Interviewer: The target is a thiamine-binding protein domain-containing protein from Basidiomycota, with this sequence: MSSSAAPVNLVSVNTAPDRAKKVIGAVIENVKDKYNIVHAGNTTTIEGVKPLLESIQPPPGILFCASMWTPEQQEEIQTIARETIPGIKTHGIPTGLQVQVGPDGIVKYLMERIDDIMAQE

The starting nanobody, numbered sequentially like the target, is: QLQLVESGGGLVQAGGSLRLSCTASGSYDQVGWFRQGPGKEREFVAVINLVIGSTYYVDSVKGRFTISRDNAKNTLYLQMNSLKSEDTAVYYCAADADDDDDKSYWGKGTRVTVSS

Folding the sequences together gives this model.
């Protein structure tokens, strides 16, 4: 049971791309009855954010900052994203949270927040 | 198999210093320090991303606590200066393993007591 016909592209900023794929894949699977999201890419660096966003068609609608980034780095990443794609929805996973709760805990955390994230203007 | 062992806890007077160690067996990308004070939930203290080298500290310890590492010994340190009574807690190191396991790994903790 899918939502609208058009999927929304999501990108991640994560120094561990395979773990990002696993975690975000689990979130996408768990919300597929409500949201049609595709994990369209990852960059491991802040410098890579703008070219990643520009390389993806349709332009990404969502960016997640992983928990290994400091709050200052997350704000920098999210600023780059908003300047590159006005209206992109962004979320920074609290710094250190994945160490604290593990990858399954991050899936639960994102499940609890996905509606708020998707409601961003 | 990832194993983490904390050491260096003890009794110290307010204003004093302690250095905690976290020795790991295996490979990890991130290591953090957490603490649980009496009657409180476990809270974040500090984290290091070993891939990019960045560190982050909770506001209450900024300027007083510093993470460092000794790669030859596969050991992380938490240098705790200007200790306060509210720093009294069991301190844990934890790591986000780079395997397929969907959980974080925790040491057993080391107790720090700051007396006035």
């Amino acid at each position: 049971m899918s939502s609208s016909a058009a999927p929304v592209n999501l990108v991640s900023v994560n120094t561990a791309p395979d773990r990002a794929k696993k975690v975000i894949g689990a979130v996408i699977e768990n919300v597929k009855d409500k949201y049609n999201i595709v994990h369209a890419g990852n960059t491991t660096t802040i410098e890579g954010v703008k070219p990643l966003l520009e390389s993806i068609q349709p332009p990404p609608g969502i960016l997640f900052c992983a928990s290994m980034w400091t709050p200052e780095q997350q704000e920098e990443i999210q600023t780059i994203a908003r300047e590159t794609i006005p209206g992109i929805k962004t979320h920074g996973i609290p710094t250190g949270l994945q160490v604290q709760v593990g990858p399954d805990g991050i899936v639960k955390y994102l499940m609890e927040r996905i509606d708020d994230i998707m409601a961003q203007e | 198999q990832l194993q983490l062992v904390e050491s260096g806890g003890g009794l110290v007077q307010a204003g004093g210093s302690l250095r905690l160690s976290c020795t790991a067996s295996g490979s990890y990308d991130q290591v953090g320090w957490f603490r649980q004070g009496p009657g409180k939930e476990r809270e974040f203290v500090a984290v290091i991303n070993l891939v990019i080298g960045s560190t982050y500290y909770v506001d209450s310890v900024k300027g007083r606590f510093t993470i460092s590492r000794d790669n030859a010994k596969n050991t992380l340190y938490l240098q705790m200066n200007s200790l306060k009574s509210e720093d009294t807690a069991v301190y844990y190191c934890a790591a986000d393993a780079d395997d397929d396991d969907d959980k974080s790994y925790w040491g057993k903790g080391t107790r720090v007591t700051v007396s006035s």

Designer: None of these binders has been made or tested; all structures and binding effects are predictions.

Interviewer: Does G32R/Y56L/A94P in the binder improve or worsen binding?

Designer: Neither; the prediction is neutral, so the start remains the working design. R32 rests against target V99, but L56 gives up the tyrosine's packing against target P71 and T95, and P94 makes no lasting contact. The binder also shifts, bringing its F44 onto target V99 and Q100, so gains and losses may cancel.

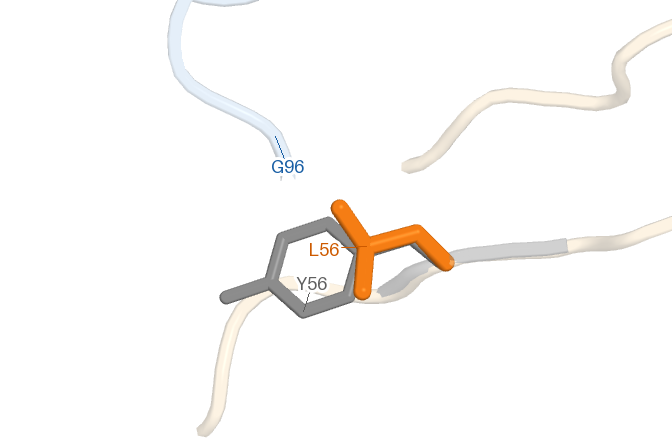
Y56L near target G96, with the old binder laid onto the new pose, the old side chain gray, the new one orange and target residues blue. These views use one predicted model apiece and draw its polar contacts as dashes; only those that persist from model to model count as bonds in the text.

Interviewer: Does D96E push affinity up or down?

Designer: Neither direction, the predictions suggest, and D96 stays. Glutamate is one carbon longer but keeps the salt bridge to target R19, the hydrogen bond to target Q98 and the packing against both and V99. The site seems to accommodate either acid.

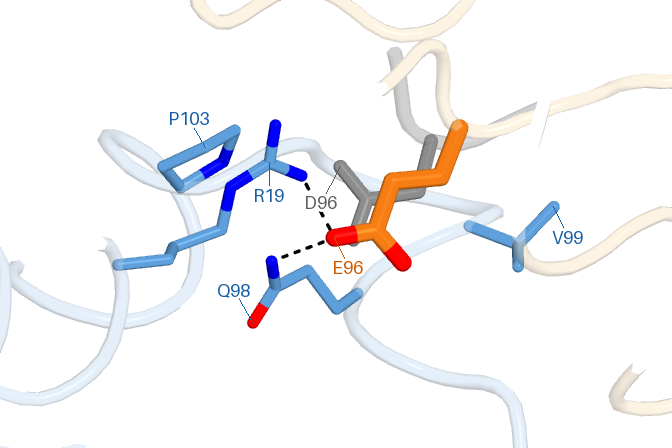
D96E with target R19, Q98, V99 and P103.

Interviewer: Is Y56T/D96S/S104G a stronger binder than the working design, or a weaker one?

Designer: A far weaker one, as modelled. It shrinks three contacting side chains: Y56 on target P71 and T95, D96 on target R19, Q98 and V99, and S104 on target V99. No reliable bound arrangement emerges, so I cannot describe new contacts or divide the blame.

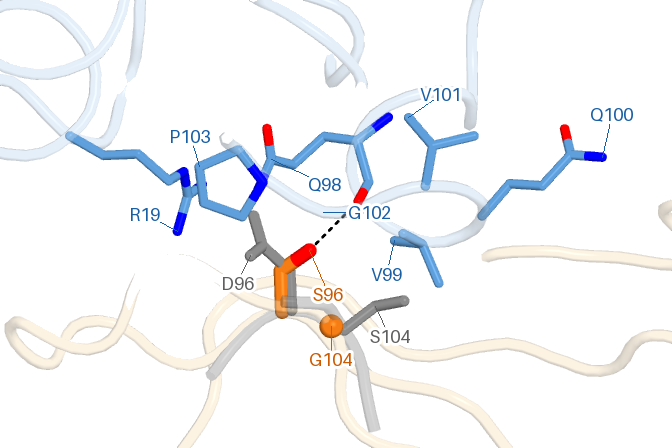
D96S/S104G with target R19 and Q98 through P103.

Interviewer: With N49V/D98L/S104T, does the binder hold on any differently?

Designer: Yes, it is predicted to lose hold. V49 still lies against target M68, L98 loses a glancing contact with target R19, and T104 adds hydrogen bonds to the target backbone at Q98 and G102. Binder D100 loses its backbone hydrogen bond to target K22. These mixed changes don't readily explain the decline.

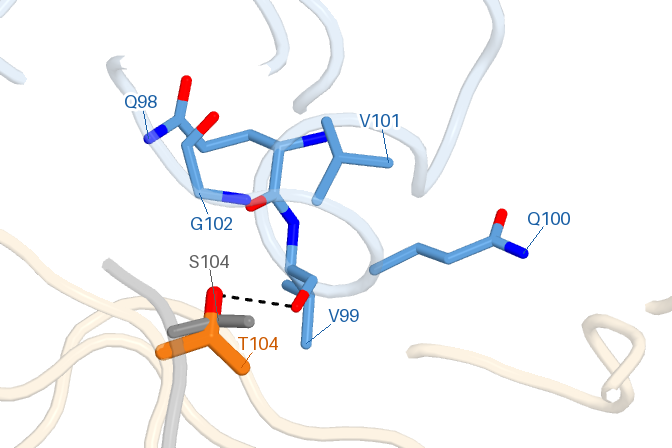
S104T beside target Q98 through G102.

Interviewer: Is binding lower or higher after Y56N?

Designer: Much lower, by prediction. The tyrosine lies against P71 and T95, in two target loops, whereas asparagine meets target T70 and T95 and leaves the proline. Aromatic rings pack well against proline, and a small polar amide probably cannot replace that broad surface.

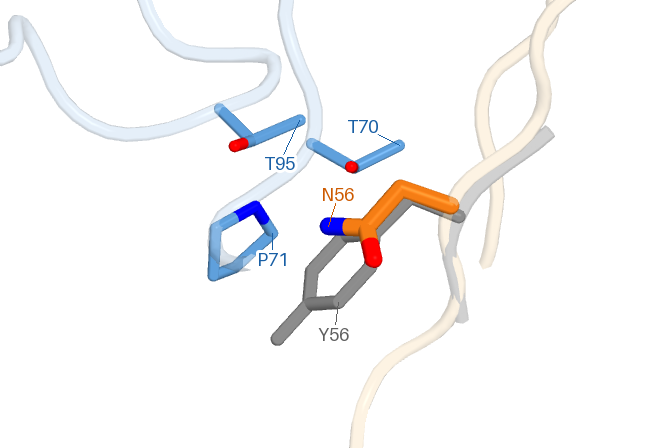
Y56N with target T70, P71 and T95.

Interviewer: Can you tell me whether V31A improves or worsens binding?

Designer: It improves predicted binding and joins the working design. Valine has no lasting target contact, and alanine only grazes target V99, while binder S104 loses its packing there. The contacts don't explain the gain; perhaps the smaller side chain lets the binder's own loop settle better.

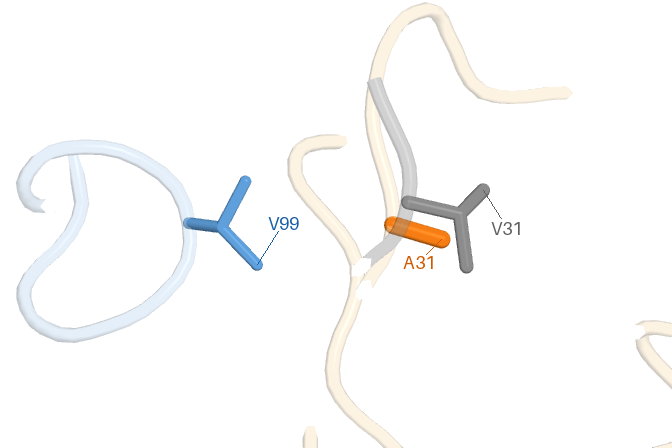
V31A near target V99.

Interviewer: I'd welcome your opinion on whether G32P moves affinity up or down.

Designer: Sharply down, in the prediction. Proline presses against target V99, which glycine only brushes, but binder D96 loses its hydrogen bond and packing with target Q98. Proline restricts the backbone and removes its amide hydrogen, which may distort this region. The earlier neutral variant containing R32 suggests that size alone is not the problem.

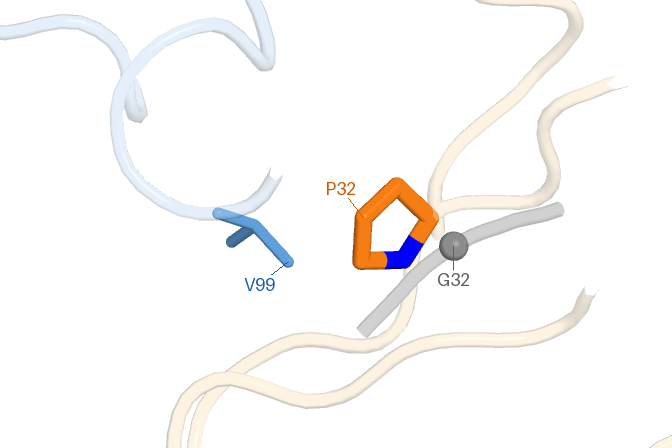
G32P beside target V99.

Interviewer: Which better describes D96V, a stronger binder or a weaker one?

Designer: A stronger one, as computed, and it is carried forward. Aspartate's salt bridge to target R19 and hydrogen bond to target Q98 give way to valine packing against target R19, Q98, V99 and P103. Binder D29 now pairs with that arginine, and binder N49 hydrogen-bonds to target T15. A nonpolar group may suit this helical patch because it avoids the cost of stripping water from a charge.

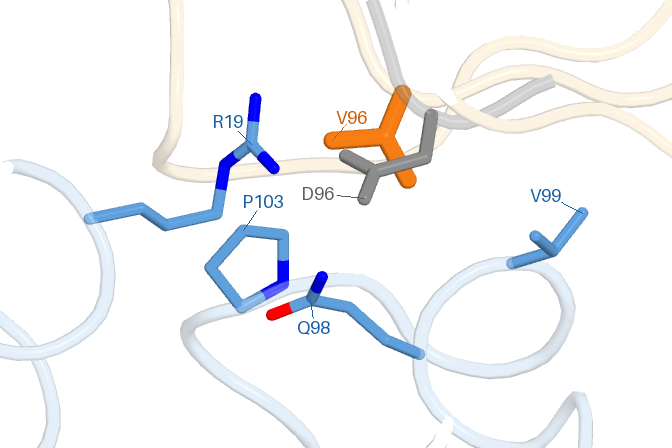
D96V among target R19, Q98, V99 and P103.

Interviewer: If we swap in V51E, does the grip change?

Designer: Not really; the modelled grip is as before, and V51 stays. Both side chains lean on T15 in a target loop. Glutamate's carbon stem may supply that contact while its charge stays in water.

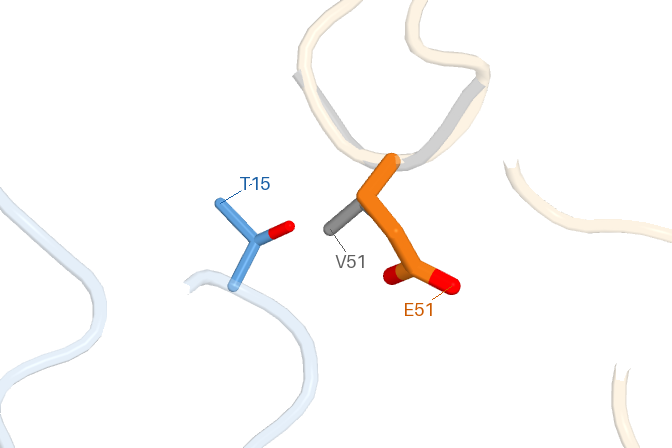
V51E beside target T15.

Interviewer: Is binding lower or higher after D29S/V47I/D101E?

Designer: Lower, according to the prediction. S29 loses the salt bridge to target R19, and E101 keeps a bridge to target K22 but no longer lies against that arginine. I47 adds target V99 to its contact with target G96. Reduced engagement of the arginine is a plausible cause, though no substitution is isolated.

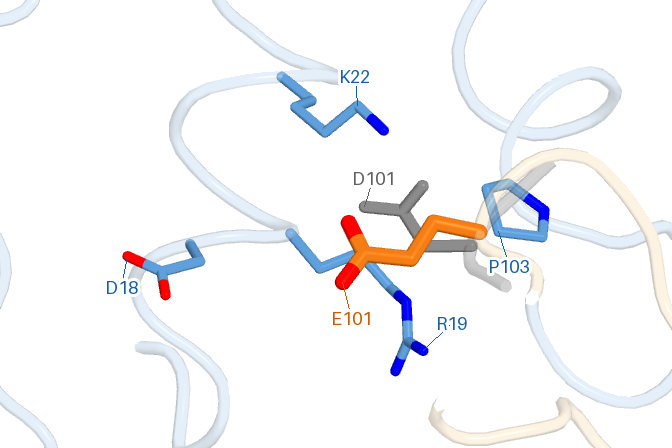
D101E with target D18, R19, K22 and P103.

Interviewer: Does A97Y improve binding or worsen it?

Designer: Neither; it is predicted to be neutral, so A97 remains. Both residues hydrogen-bond to target R19 through their backbone. The ring adds no contact, which probably explains why so large a change matters so little.

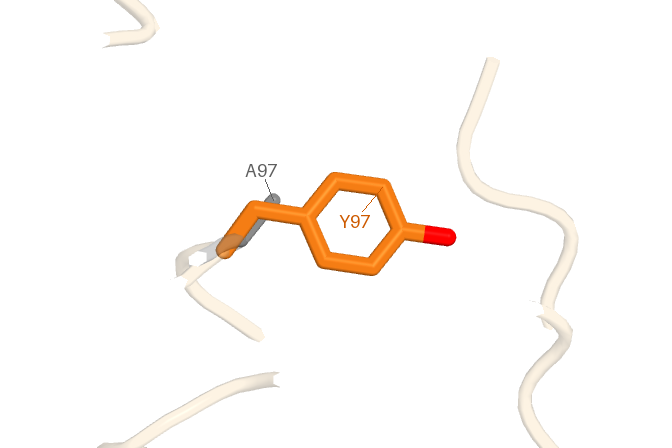
A97Y, with no target residue near enough to be drawn.

Interviewer: Which way does S104I push affinity?

Designer: Down, by a large predicted margin. Serine sits against target V99 and hydrogen-bonds to its backbone. Isoleucine has no hydroxyl, loses that bond and lies against target Q100, V101 and G102 instead. Binder V96 also loses touch with target R19 and P103, suggesting that the extra bulk disturbs neighbouring packing.

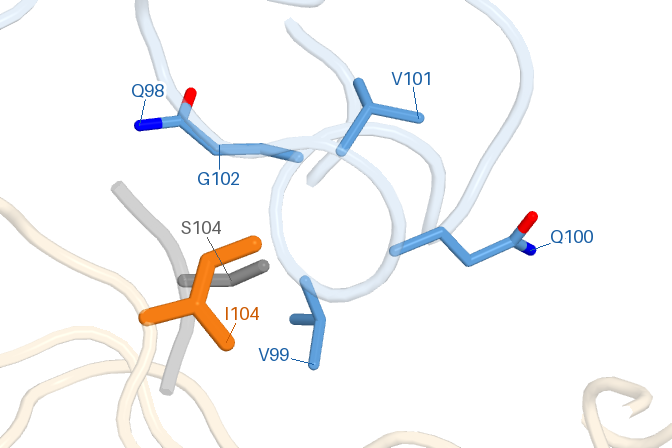
S104I alongside target Q98 through G102.

Interviewer: Does A94M make a stronger or a weaker binder?

Designer: A much weaker one is expected. Alanine only skims target V99, and with methionine the binder cannot be placed reliably on the target. There may be too little room for a long side chain, but there are no contacts to confirm that.

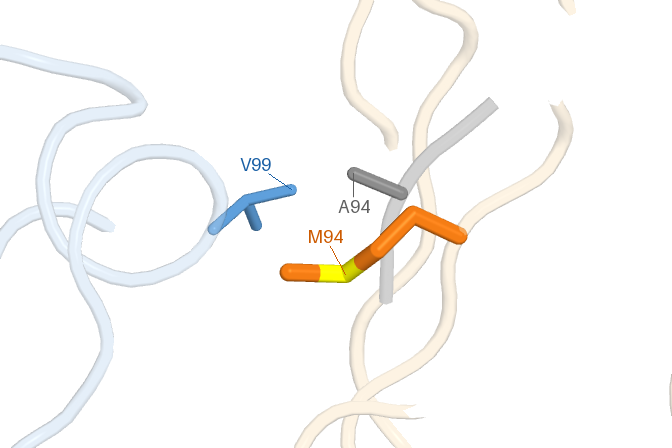
A94M near target V99.

Interviewer: Does I52Q/D101E/D102G hold onto the target any differently?

Designer: Yes, it is predicted to hold on better, and it becomes the working design. Q52 keeps the contact with target W69 and adds target T15. E101 loses the salt bridge to target K22. Binder G102 trades a backbone hydrogen bond with target D104 for one with target Q98, and no longer puts a negative charge beside that aspartate. Relieving this repulsion may help, as may new hydrogen bonds from binder N49 and D99 to target M68 and R19, respectively. The credit belongs to the three substitutions as a set.

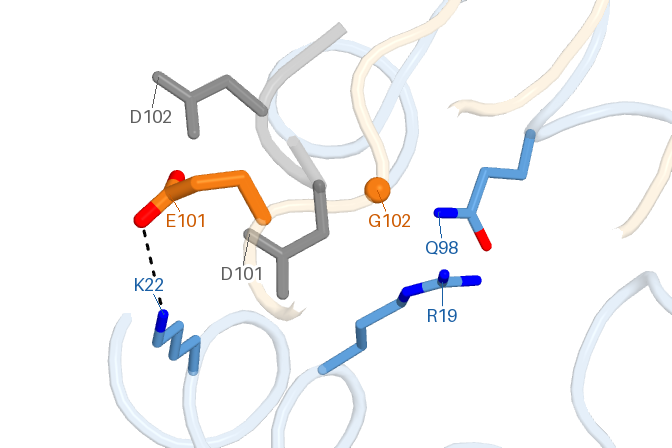
D101E/D102G with target R19, K22 and Q98, the old binder laid onto the new pose.

Interviewer: Is binding lower or higher with S104G alone?

Designer: Lower, as modelled. Here serine hydrogen-bonds to the target backbone at V99 and G102, whereas glycine merely brushes target G102 and P103. Together with the isoleucine variant, this suggests that the position needs a small side chain with a hydroxyl.

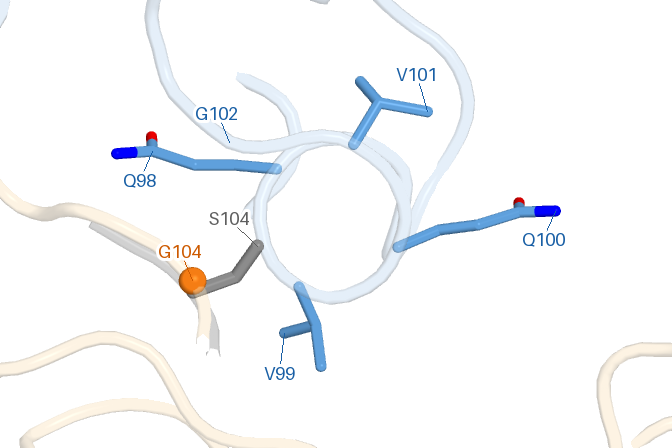
S104G next to target Q98 through G102.

Interviewer: Would A31V/V47A/Y56F improve or worsen binding?

Designer: It worsens predicted binding greatly. V31 loses the light touch on target V99, and A47 no longer reaches target G96, while F56 preserves the packing against target P71 and T95. Undoing the favourable V31A probably contributes, but the costs of shortening residue 47 and removing the tyrosine hydroxyl cannot be separated from it.

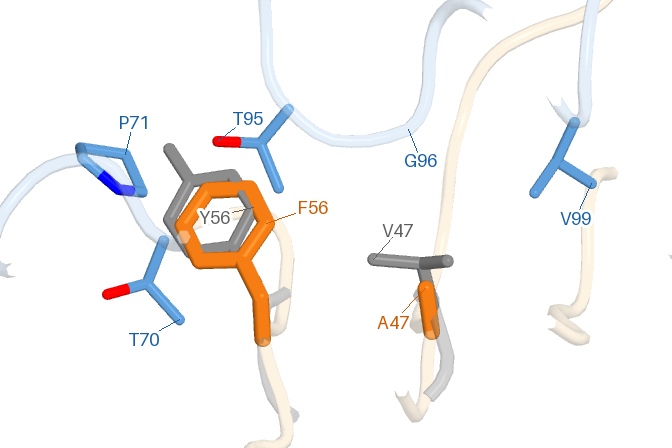
V47A/Y56F with target T70, P71, T95, G96 and V99.

Interviewer: Does D98E send affinity up or down?

Designer: Neither direction, by prediction, so D98 stays. Either acid makes only a marginal contact with target R19, and the extra length creates no salt bridge.

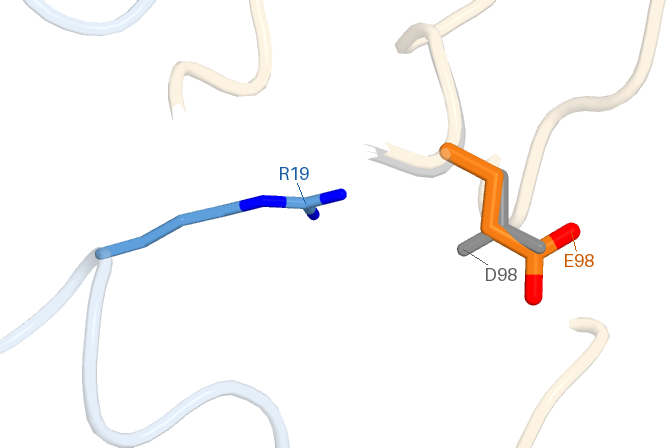
D98E near target R19.

Interviewer: Which design comes out best overall?

Designer: The one carrying V31A/I52Q/D96V/D101E/D102G, which has a confidently modelled interface and is predicted to bind far better than the start. Its sequence is: QLQLVESGGGLVQAGGSLRLSCTASGSYDQAGWFRQGPGKEREFVAVINLVQGSTYYVDSVKGRFTISRDNAKNTLYLQMNSLKSEDTAVYYCAAVADDDEGKSYWGKGTRVTVSS

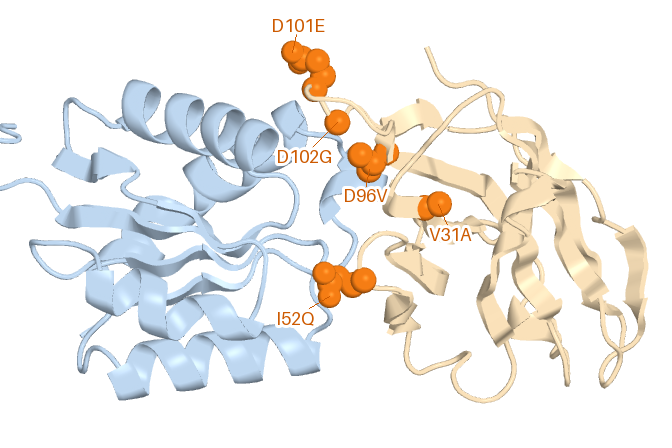
The whole final complex, with the target pale blue, the binder pale orange and the side chains that differ from the start as orange spheres.

Interviewer: What does this target want from a binder?

Designer: The predictions favour close packing around the target's helical Q98, V99 and Q100, supplied by binder Q30, F34, V96 and W106, with valine preferred to an acid at 96. Binder S104 adds a small hydroxyl-bearing side chain that bonds to the target backbone. Along the target's loops, they favour tyrosine at binder position 56 against P71 and T95, with binder V47 covering target G96 and binder N49 and Q52 meeting target M68 and W69.

Charge seems to need careful placement: an acid at binder 29 pairs with target R19, while glycine at binder 102, favoured as part of a set, avoids an acid beside target D104. Binder positions 51, 97 and 98 tolerate the single substitutions tried. Elsewhere in the binder, the predictions favour alanine at 31 and avoiding proline at 32, methionine at 94, a small polar residue at 56, and either isoleucine or glycine at 104.